Minibinder variants against 1-deoxy-D-xylulose-5-phosphate synthase

Target sequence: MSKYSDKYLISEWRTAPKRAIRDGVGEALVKIGEDERVVVLSADLAGSTRVDKFAETFPDRFFELGVAEQNMAGVAAGVAFTGLIPFMASYAAFSPGRNWEQIRISIALSKANVKIIGSHGGVATGKNGPSHQGTEDIALTRVLPNMTVLTPADATQCQTMIEAAYKLVGPVYIRTARPETPNFTKKYDFDWEN

Starting binder: MIFLLLYKLPTMSPEELKEVADEFVDQLKEVLRKSGDENSPEVRTAKLLLLAAYFAVRRRGVPVSPELREAFQSVFNQSR

The two are predicted to dock like this:
């Protein structure tokens, strides 16, 4: 077995517990929320995106904006320019799907220190059509200048990647997912230099 | 739009930033006086603007007025 598999993978992956990728969001945000610069913006989907744990722990730094992903992107950029570290969260179909131009202009081109969490809502509903299947979010975010795109494989990696995004100065998109899947990665400190 | 105002905070003159921060304190007091619901959109917006002004003032080395400090502490440090 390679040295790298021991660093990143649990040894008993066949019996790994199942967790939703989005469950790593709450754990990571509560940990980094000890830094008073961290704020969380939500567009009416706090429970589904799992940012509600941050809201419970740090209610004065959680801001519910309602169904307004375009407004949320602009607000997040403005907040970042004061020195705060905003995490904005919605379903991937709505952010970046609904607010792509606001993300492009206000966040990506300006190099704003905004972290964008896109949850793949509606996967469990099957035949609801392409409006709820967030396959285009990666294409939409990877074409943006200055944007770092992260796609965690499980809840533990999601926690690792959110903590890494917190450390990086600049715009980051993190895709999460709703279904429970085997949690098989180890927690590690992400190194942007390698 | 409030995001346009947020964009200007880092680039305002120190005098303008102080005046705008004091206005945000007054707006928060007015909205709290009028609202029975701390979770109303108006209260949440006023709190966000106050937080943004507080950090903008600190980041730029502009002195934090006693009024701004008191308002920030009453809203954002209530739990601990």
């Amino acid at each position: 077995m390679s040295k790298y598999s021991d660093k990143y993978l649990i040894s008993e992956w066949r019996t790994a517990p199942k967790r939703a990728i989005r469950d790593g969001v709450g754990e990571a945000l509560v940990k980094i929320g000890e830094d008073e610069r961290v704020v969380v913006l939500s567009a009416d989907l706090a429970g589904s995106t799992r940012v509600d744990k941050f809201a419970e722990t740090f209610p004065d730094r959680f801001f519910e904006l309602g169904v307004a992903e375009q407004n949320m992107a602009g607000v997040a950029a403005g907040v970042a320019f004061t020195g705060l570290i905003p995490f904005m969260a919605s379903y991937a179909a709505f952010s970046p799907g609904r607010n792509w131009e606001q993300i492009r202009i206000s966040i990506a081109l300006s190099k704003a220190n905004v972290k964008i969490i896109g949850s793949h809502g509606g996967v469990a509903t099957g035949k609801n059509g392409p409006s709820h299947q967030g396959t285009e979010d990666i294409a939409l975010t990877r074409v943006l200048p200055n944007m770092t795109v992260l796609t965690p494989a499980d809840a533990t990696q999601c926690q690792t990647m959110i903590e890494a995004a917190y450390k990086l100065v600049g715009p980051v998109y993190i895709r999460t997912a709703r279904p429970e899947t085997p949690n098989f990665t180890k927690k590690y400190d992400f190194d942007w230099e390698n | 739009m409030i995001f346009l105002l947020l964009y200007k905070l880092p680039t305002m003159s120190p005098e303008e930033l102080k005046e705008v921060a004091d206005e945000f304190v007054d707006q928060l007091k007015e909205v709290l006086r009028k609202s029975g619901d701390e979770n109303s959109p108006e209260v949440r917006t006023a709190k966000l603007l106050l937080l943004a002004a507080y950090f903008a003032v600190r980041r730029r080395g502009v002195p934090v007025s006693p009024e701004l400090r008191e308002a920030f502490q009453s809203v954002f440090n209530q739990s601990r």

All structures and binding outcomes here are computed predictions, not measurements.

Variant 1. The binder's Phe3 went to Lys, Leu6 to Ile, Leu48 to Asn and Ala52 to Lys. Phe3 and Leu6 had covered target Gly74, Val75 and Gly78, Leu48 lay against target Phe63, and Ala52 grazed target Thr82 and Leu84. Computed binding fell sharply, and no reliable pose emerged. Putting polar and charged groups on this largely nonpolar surface was probably costly, though no single swap can be blamed.

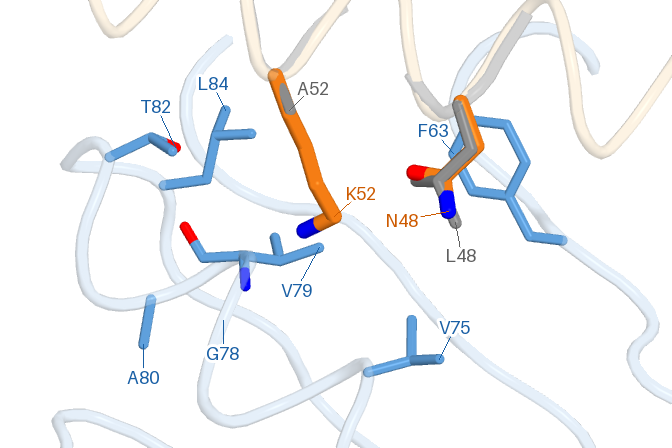
Leu48 to Asn and Ala52 to Lys, overlaid on the starting pose near target Phe63, Thr82 and Leu84, with old side chains gray, new ones orange and target residues blue. The close-ups each come from a single predicted structure, whose polar contacts are dashed; the text goes by what most predictions agree on, which may be fewer bonds.

Variant 2. The starting binder, still the working design, took Phe3 to Asn, Pro10 to Leu, Phe55 to Val and Arg58 to His. On the target, Phe3 had touched Gly74 and Val75, Pro10 Phe81, and Phe55 Glu36, Arg37 and Leu84, while Arg58 formed a salt bridge with Glu36. The set was predicted to be strongly deleterious. The binder could not be placed with confidence, but lost nonpolar cover at position 3 is one plausible cause.

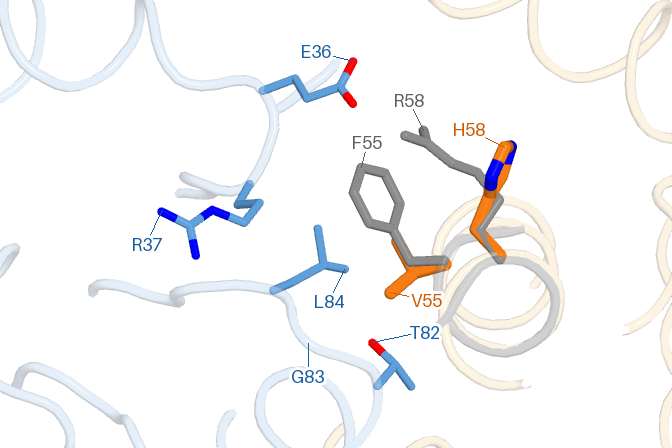
Phe55 to Val and Arg58 to His, overlaid on the starting pose near target Glu36, Arg37 and Leu84.

Variant 3. Two swaps fell in the binder's third helix, Phe55 to Glu and Arg59 to Asn. Phe55 had spanned target Glu36, Arg37 and Leu84, and Arg59 had rested on target Gly83 while hydrogen bonding to the Phe81 backbone. The modelled interface deteriorated. Glu55 kept only target Leu84, Asn59 bonded to the target's Thr82 backbone, and binder Arg58 lost its salt bridge. A new negative charge near target Glu36 may have been unfavorable.

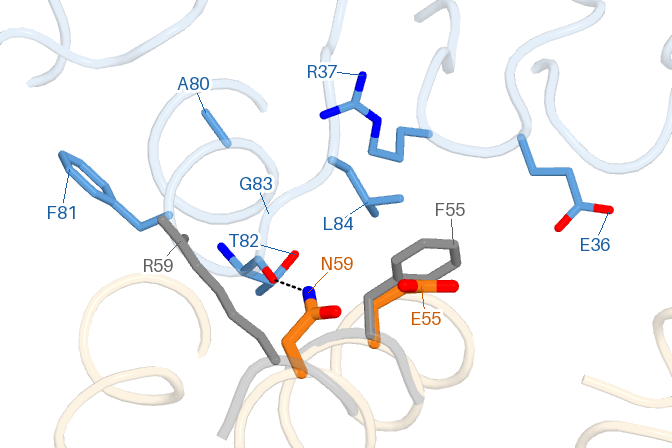
Phe55 to Glu and Arg59 to Asn beside target Glu36, Phe81, Thr82 and Leu84.

Variant 4. The swaps were Leu6 to Phe, Leu48 to Ala, Phe55 to Asn and Phe76 to Ile. In that order, the old residues had touched the target at Val75 and Gly78, at Phe63, at Glu36, Arg37 and Leu84, and at Asp60. This was predicted to impair binding severely, leaving no dependable pose. Shrinking Leu48 while enlarging Leu6 could have spoiled the fit of both binder helices.

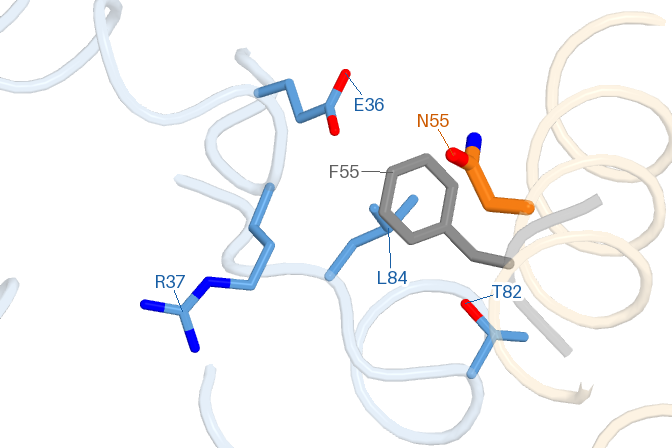
Phe55 to Asn near target Glu36, Arg37 and Leu84.

Variant 5. Leu9, which lay on target Thr82, went to Ser, and Phe55, beside target Glu36, Arg37 and Leu84, went to Tyr. The pair was predicted to be roughly neutral and was not kept. Ser9 only brushed the target, while Tyr55 touched target Arg37, Gly83 and Leu84. The binder's third helix gained contacts with target Leu41, Glu64 and Leu65, perhaps offsetting the lost polar bonds of binder Arg58 and Arg59.

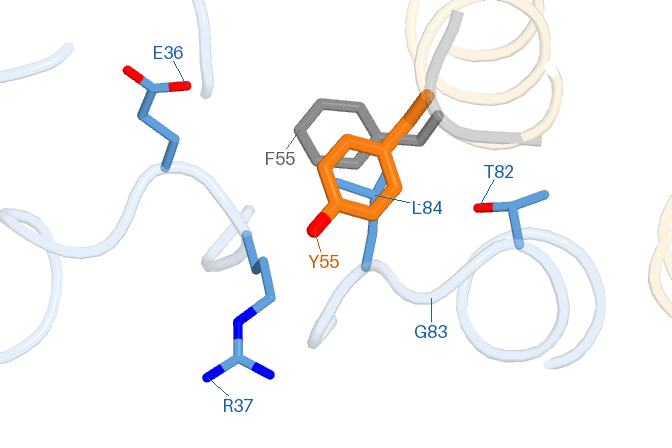
Phe55 to Tyr among target Arg37, Gly83 and Leu84.

Variant 6. Tyr7 went to His and Glu38 to Lys. Tyr7, in the binder's first helix, had packed against target Ala77, Gly78 and Phe81 and hydrogen bonded to Ser106; Glu38 sat in a loop with no lasting target contact. Computed binding went up, and this became the working design. His7 kept the packing but hydrogen bonded to the target backbone at Gly74 and Gly78 instead. Glycine leaves a helix backbone accessible, which may suit a shorter polar ring. Lys38 made no stable contact, though its charge could have contributed.

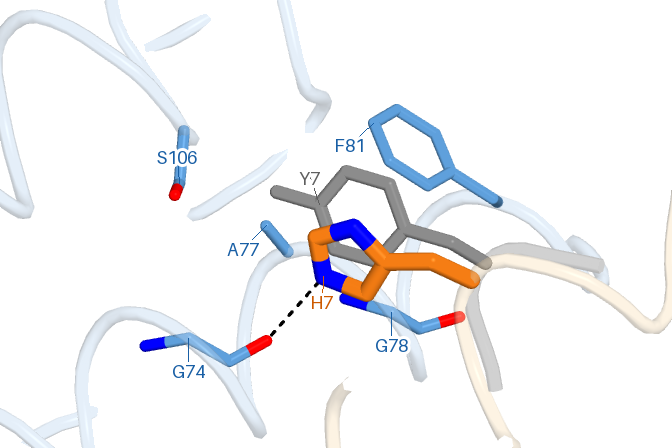
Tyr7 to His with target Gly74, Ala77, Gly78, Phe81 and Ser106.

Variant 7. Next came Phe3 to Leu, Phe55 to Leu, Arg59 to Ile and Arg80 to Ala. On the target, Phe3 had covered Gly74 and Val75, Phe55 had touched Glu36, Arg37, Thr82 and Leu84, Arg59 had engaged Phe81 and Gly83, and Arg80 had skimmed Glu36. The swaps were predicted to diminish binding greatly, and no trustworthy pose remained. Removing two positive charges near the target's acidic Glu36 region may have mattered.

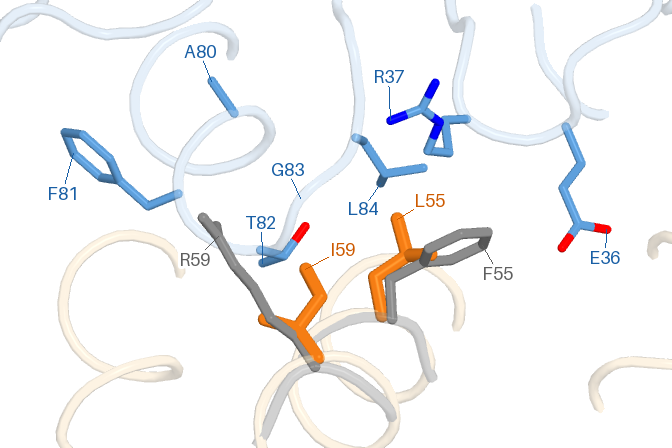
Phe55 to Leu and Arg59 to Ile, overlaid on the working design's pose near target Glu36, Phe81, Gly83 and Leu84.

Variant 8. The binder's Leu51 went to Ile and its Val75 to Leu. Leu51 had packed against target Phe63 and Leu84, whereas Val75 had hardly reached target Asp60. Computed binding dropped steeply, with no credible pose. Leu51 is the likelier cause, given its closer contact: isoleucine branches next to the backbone and may not fit the same space.

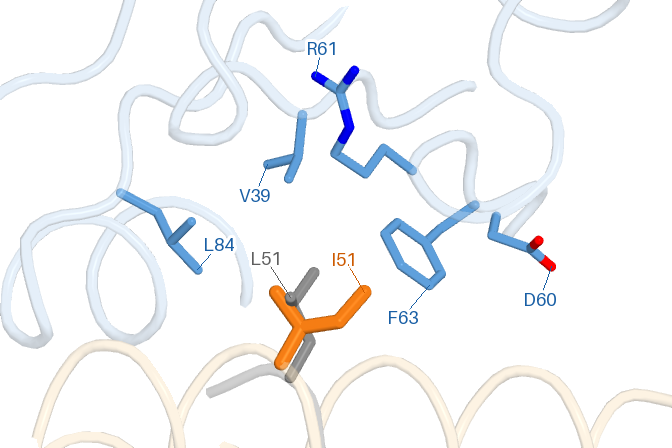
Leu51 to Ile near target Val39, Phe63 and Leu84.

Variant 9. This combined Arg44 to Gln, Lys47 to Arg, Phe55 to Ala and Gln78 to Ile. Arg44 had grazed target Phe63 and Glu64, Lys47 had a salt bridge with target Asp60, Phe55 had touched target Glu36, Arg37, Thr82 and Leu84, and Gln78 had no consistent partner. The modelled interface improved, so all four were carried forward. Arg47 kept the salt bridge, bonded to the Asp60 backbone and lay against target Phe63, as its broad guanidinium group allows. Gln44 met target Glu64, Ile78 met target Asp60 and Arg61, and Ala55 retained only target Leu84. Binder Leu48 also reached target Leu41 and Val75. These gains apparently outweighed losing the Phe55 ring and the polar bonds of binder Arg58 and Arg59.

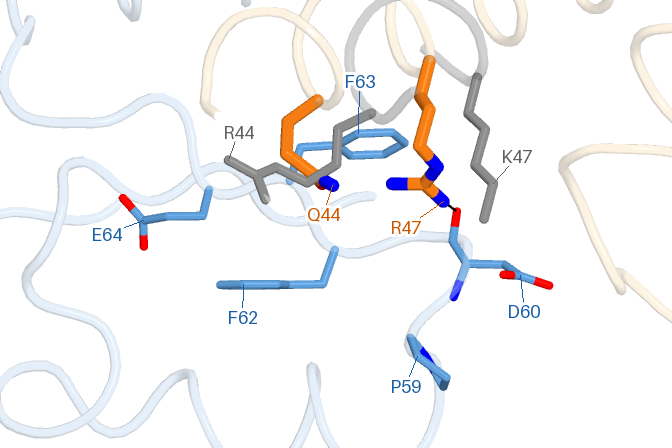
Lys47 to Arg and Arg44 to Gln along target Asp60, Phe63 and Glu64.

Variant 10. The binder's Ile2 went to Leu, Leu4 to Glu, Val75 to Phe and Ile78 to Met. The first two had no regular target contact, Val75 had skimmed target Asp60, and Ile78 had rested on target Asp60 and Arg61. The combination was predicted to be beneficial and became the working design. Leu2 and Glu4 stayed clear, Phe75 remained marginal, and Met78 just reached target Glu36. Binder Phe3 traded target Gly74 for Asn71. These contacts do not explain the gain.

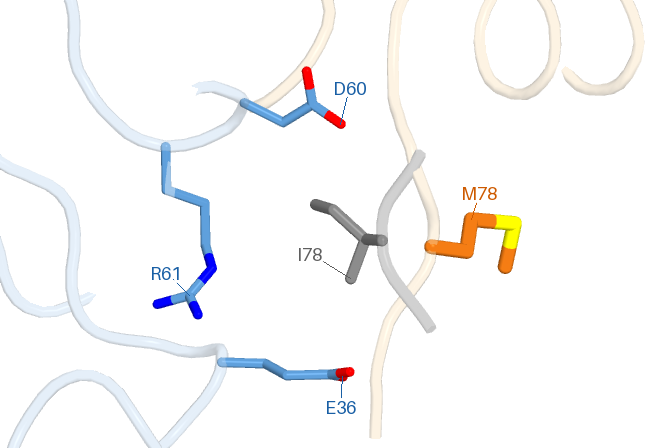
Ile78 to Met near target Glu36, Asp60 and Arg61.

Variant 11. The binder took Arg47 to Ile, Leu51 to Phe, Phe75 to Gln and Ser79 to Thr. On the target, Arg47 had engaged Asp60 and Phe63, Leu51 had touched Phe63 and Leu84, Phe75 had brushed Asp60, and Ser79 had hydrogen bonded to Glu36. Computed binding went far down. Ile47 kept only target Phe63, Thr79 lost its hold, and Gln75 stayed marginal. Phe51 kept target Phe63 but exchanged Leu84 for Val39 and Arg61. Binder Asn77 also lost its backbone bond to Asp60, so stripping polar partners from the target's acidic loop residues probably hurt.

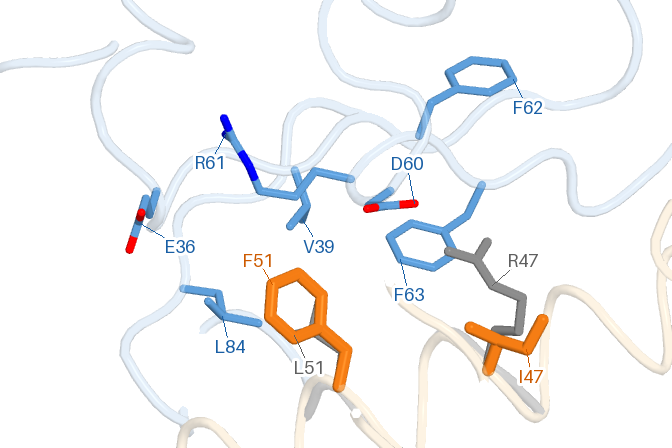
Leu51 to Phe and Arg47 to Ile among target Val39, Asp60, Arg61 and Phe63.

Variant 12. Leu6 went to Tyr, Gln44 to His, Arg59 to Thr and Ser79 to Asn. Their target partners had been Val75 and Gly78 for Leu6, Glu64 for Gln44, Gly83 for Arg59 and Glu36 for Ser79. The prediction was for heavily impaired binding, with the pose left uncertain. As in variant 4, a ring at position 6 may have been too bulky against the target helix, though neither variant tested it alone.

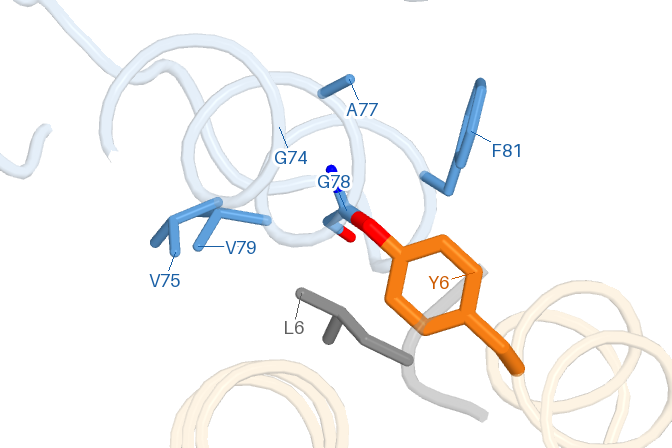
Leu6 to Tyr over target Val75 and Gly78.

Variant 13. The swaps were Leu9 to Phe, Leu48 to Phe, Ala52 to Lys and Arg80 to Asp. Leu9 had touched target Thr82, and Leu48 now nestled among target Leu41, Phe63, Val75 and Val79. Ala52 had grazed target Val79, Thr82 and Leu84, and Arg80 had no fixed partner. The modelled interface deteriorated badly and yielded no convincing pose. Larger residues at 48 and 52 probably crowded this nonpolar patch.

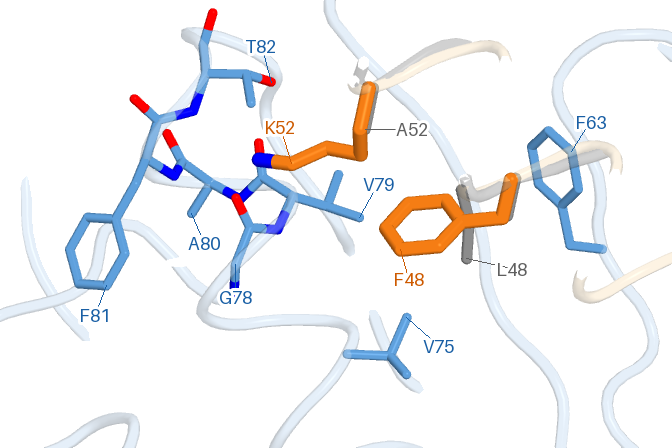
Leu48 to Phe and Ala52 to Lys, overlaid on the working design's pose near target Phe63, Val75, Val79 and Thr82.

Variant 14. Leu6 went to Ile, Pro41 to Gly, Gln44 to Arg and Leu48 to Arg. On the target, Leu6 had covered Val75 and Gly78, Pro41 Leu65 and Gly66, Gln44 Glu64, and Leu48 the patch around Phe63. These were predicted to be highly deleterious, and the binder found no secure placement. Burying a charge at 48 is the leading suspect, since Arg44 had been tolerated in the starting binder.

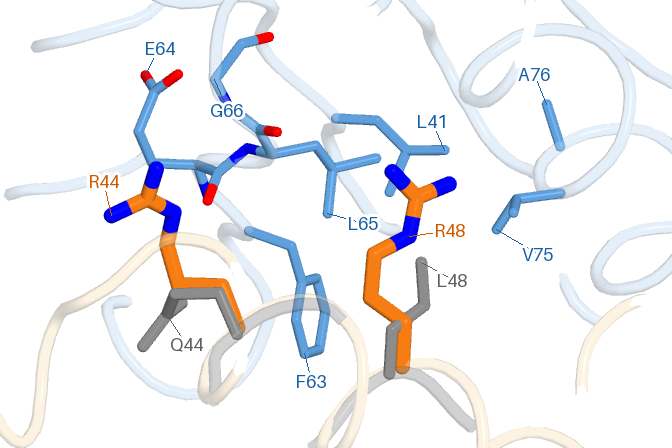
Leu48 to Arg and Gln44 to Arg, overlaid on the working design's pose near target Leu41, Phe63, Glu64 and Val75.

Variant 15. Phe3, then against target Asn71 and Val75, went to Leu, and Phe75, only brushing target Asp60, went to Trp. The pair was predicted to boost binding and was kept. Leu3 settled on target Gly74 and Val75, perhaps fitting the helix more closely, while Trp75 stayed peripheral. Binder Met78 packed against target Glu36, and binder Arg47 exchanged its salt bridge for a bond to the target's Phe62 backbone. Neither swap can take sole credit, but Leu3 now looked an unlikely cause of the drop in variant 7.

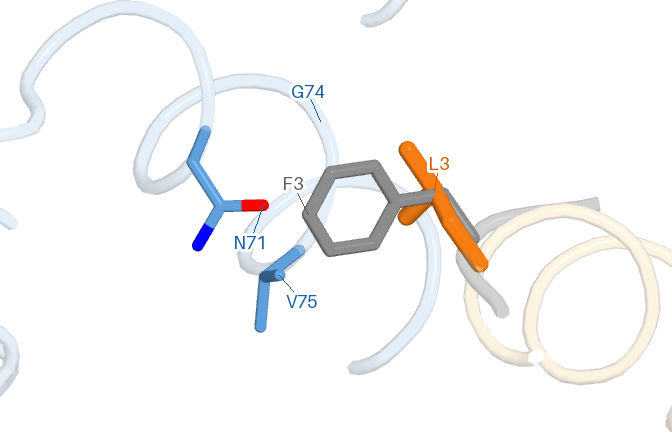
Phe3 to Leu beside target Asn71, Gly74 and Val75.

Variant 16. Pro10, against target Phe81, went to Ala, and Phe76, against target Asp60 and Phe63, went to Leu. Computed binding declined markedly. Ala10 and Leu76 barely reached target Phe81 and Asp60, respectively. Binder His7 lost its hold on target Gly74 and Gly78, and binder Leu9 left target Thr82. The two rings may have helped seat the binder, and new contacts from binder Ala52 and Arg59 did not compensate.

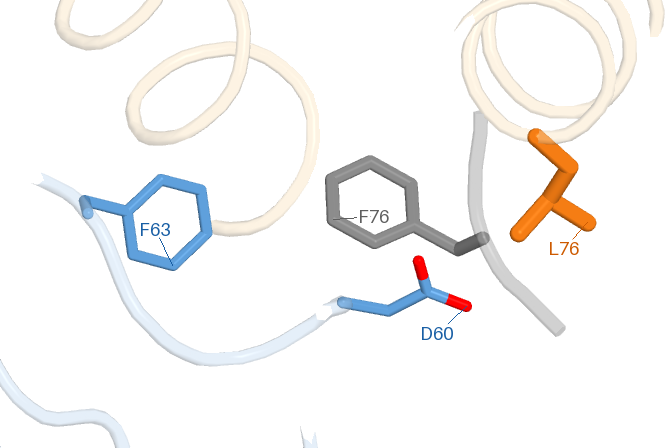
Phe76 to Leu near target Asp60 and Phe63.

Variant 15 was the best overall, with a confidently modelled interface and far better predicted binding than the start. It accumulated the swaps of variants 6, 9, 10 and 15.

Final binder: MLLELLHKLPTMSPEELKEVADEFVDQLKEVLRKSGDKNSPEVQTARLLLLAAYAAVRRRGVPVSPELREAFQSWFNMSR

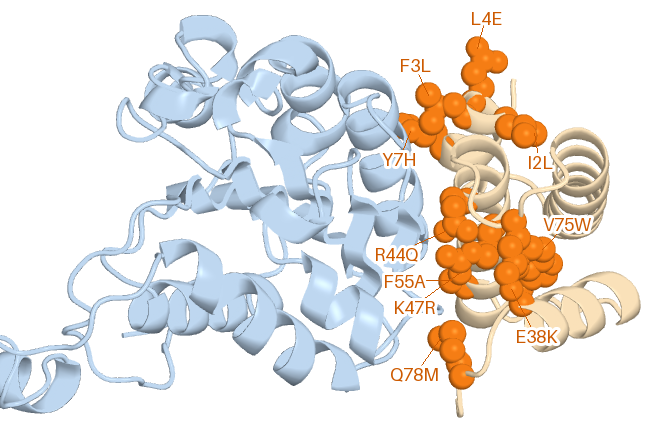
The final complex, with the target pale blue, the binder pale orange and side chains that differ from the start as orange spheres.

The predictions favor a snug nonpolar center, although every swap was tested alongside others. Binder Leu48 and Leu51 cover the target patch of Leu41, Phe63, Val75, Val79 and Leu84, with small alanines nearby at 52, 55 and 56. Leu3 and Leu6 lie along the target helix at Gly74, Val75 and Gly78, where His7 supplies a backbone hydrogen bond. Pro10 against target Phe81 and Phe76 against target Phe63 appear worth keeping.

At the rim, the models favor hydrogen bonding: binder Arg47 to the target backbone at Asp60 and Phe62, the Asn77 backbone to target Asp60, and Ser79 to target Glu36. Salt bridges seemed less essential, as the final design did without those made earlier. The predictions argue against replacing Leu6, Leu48 or Leu51, even with similar residues, and against lysine at 3 or 52, an acid at 55, or removing the rim's hydrogen bonding groups.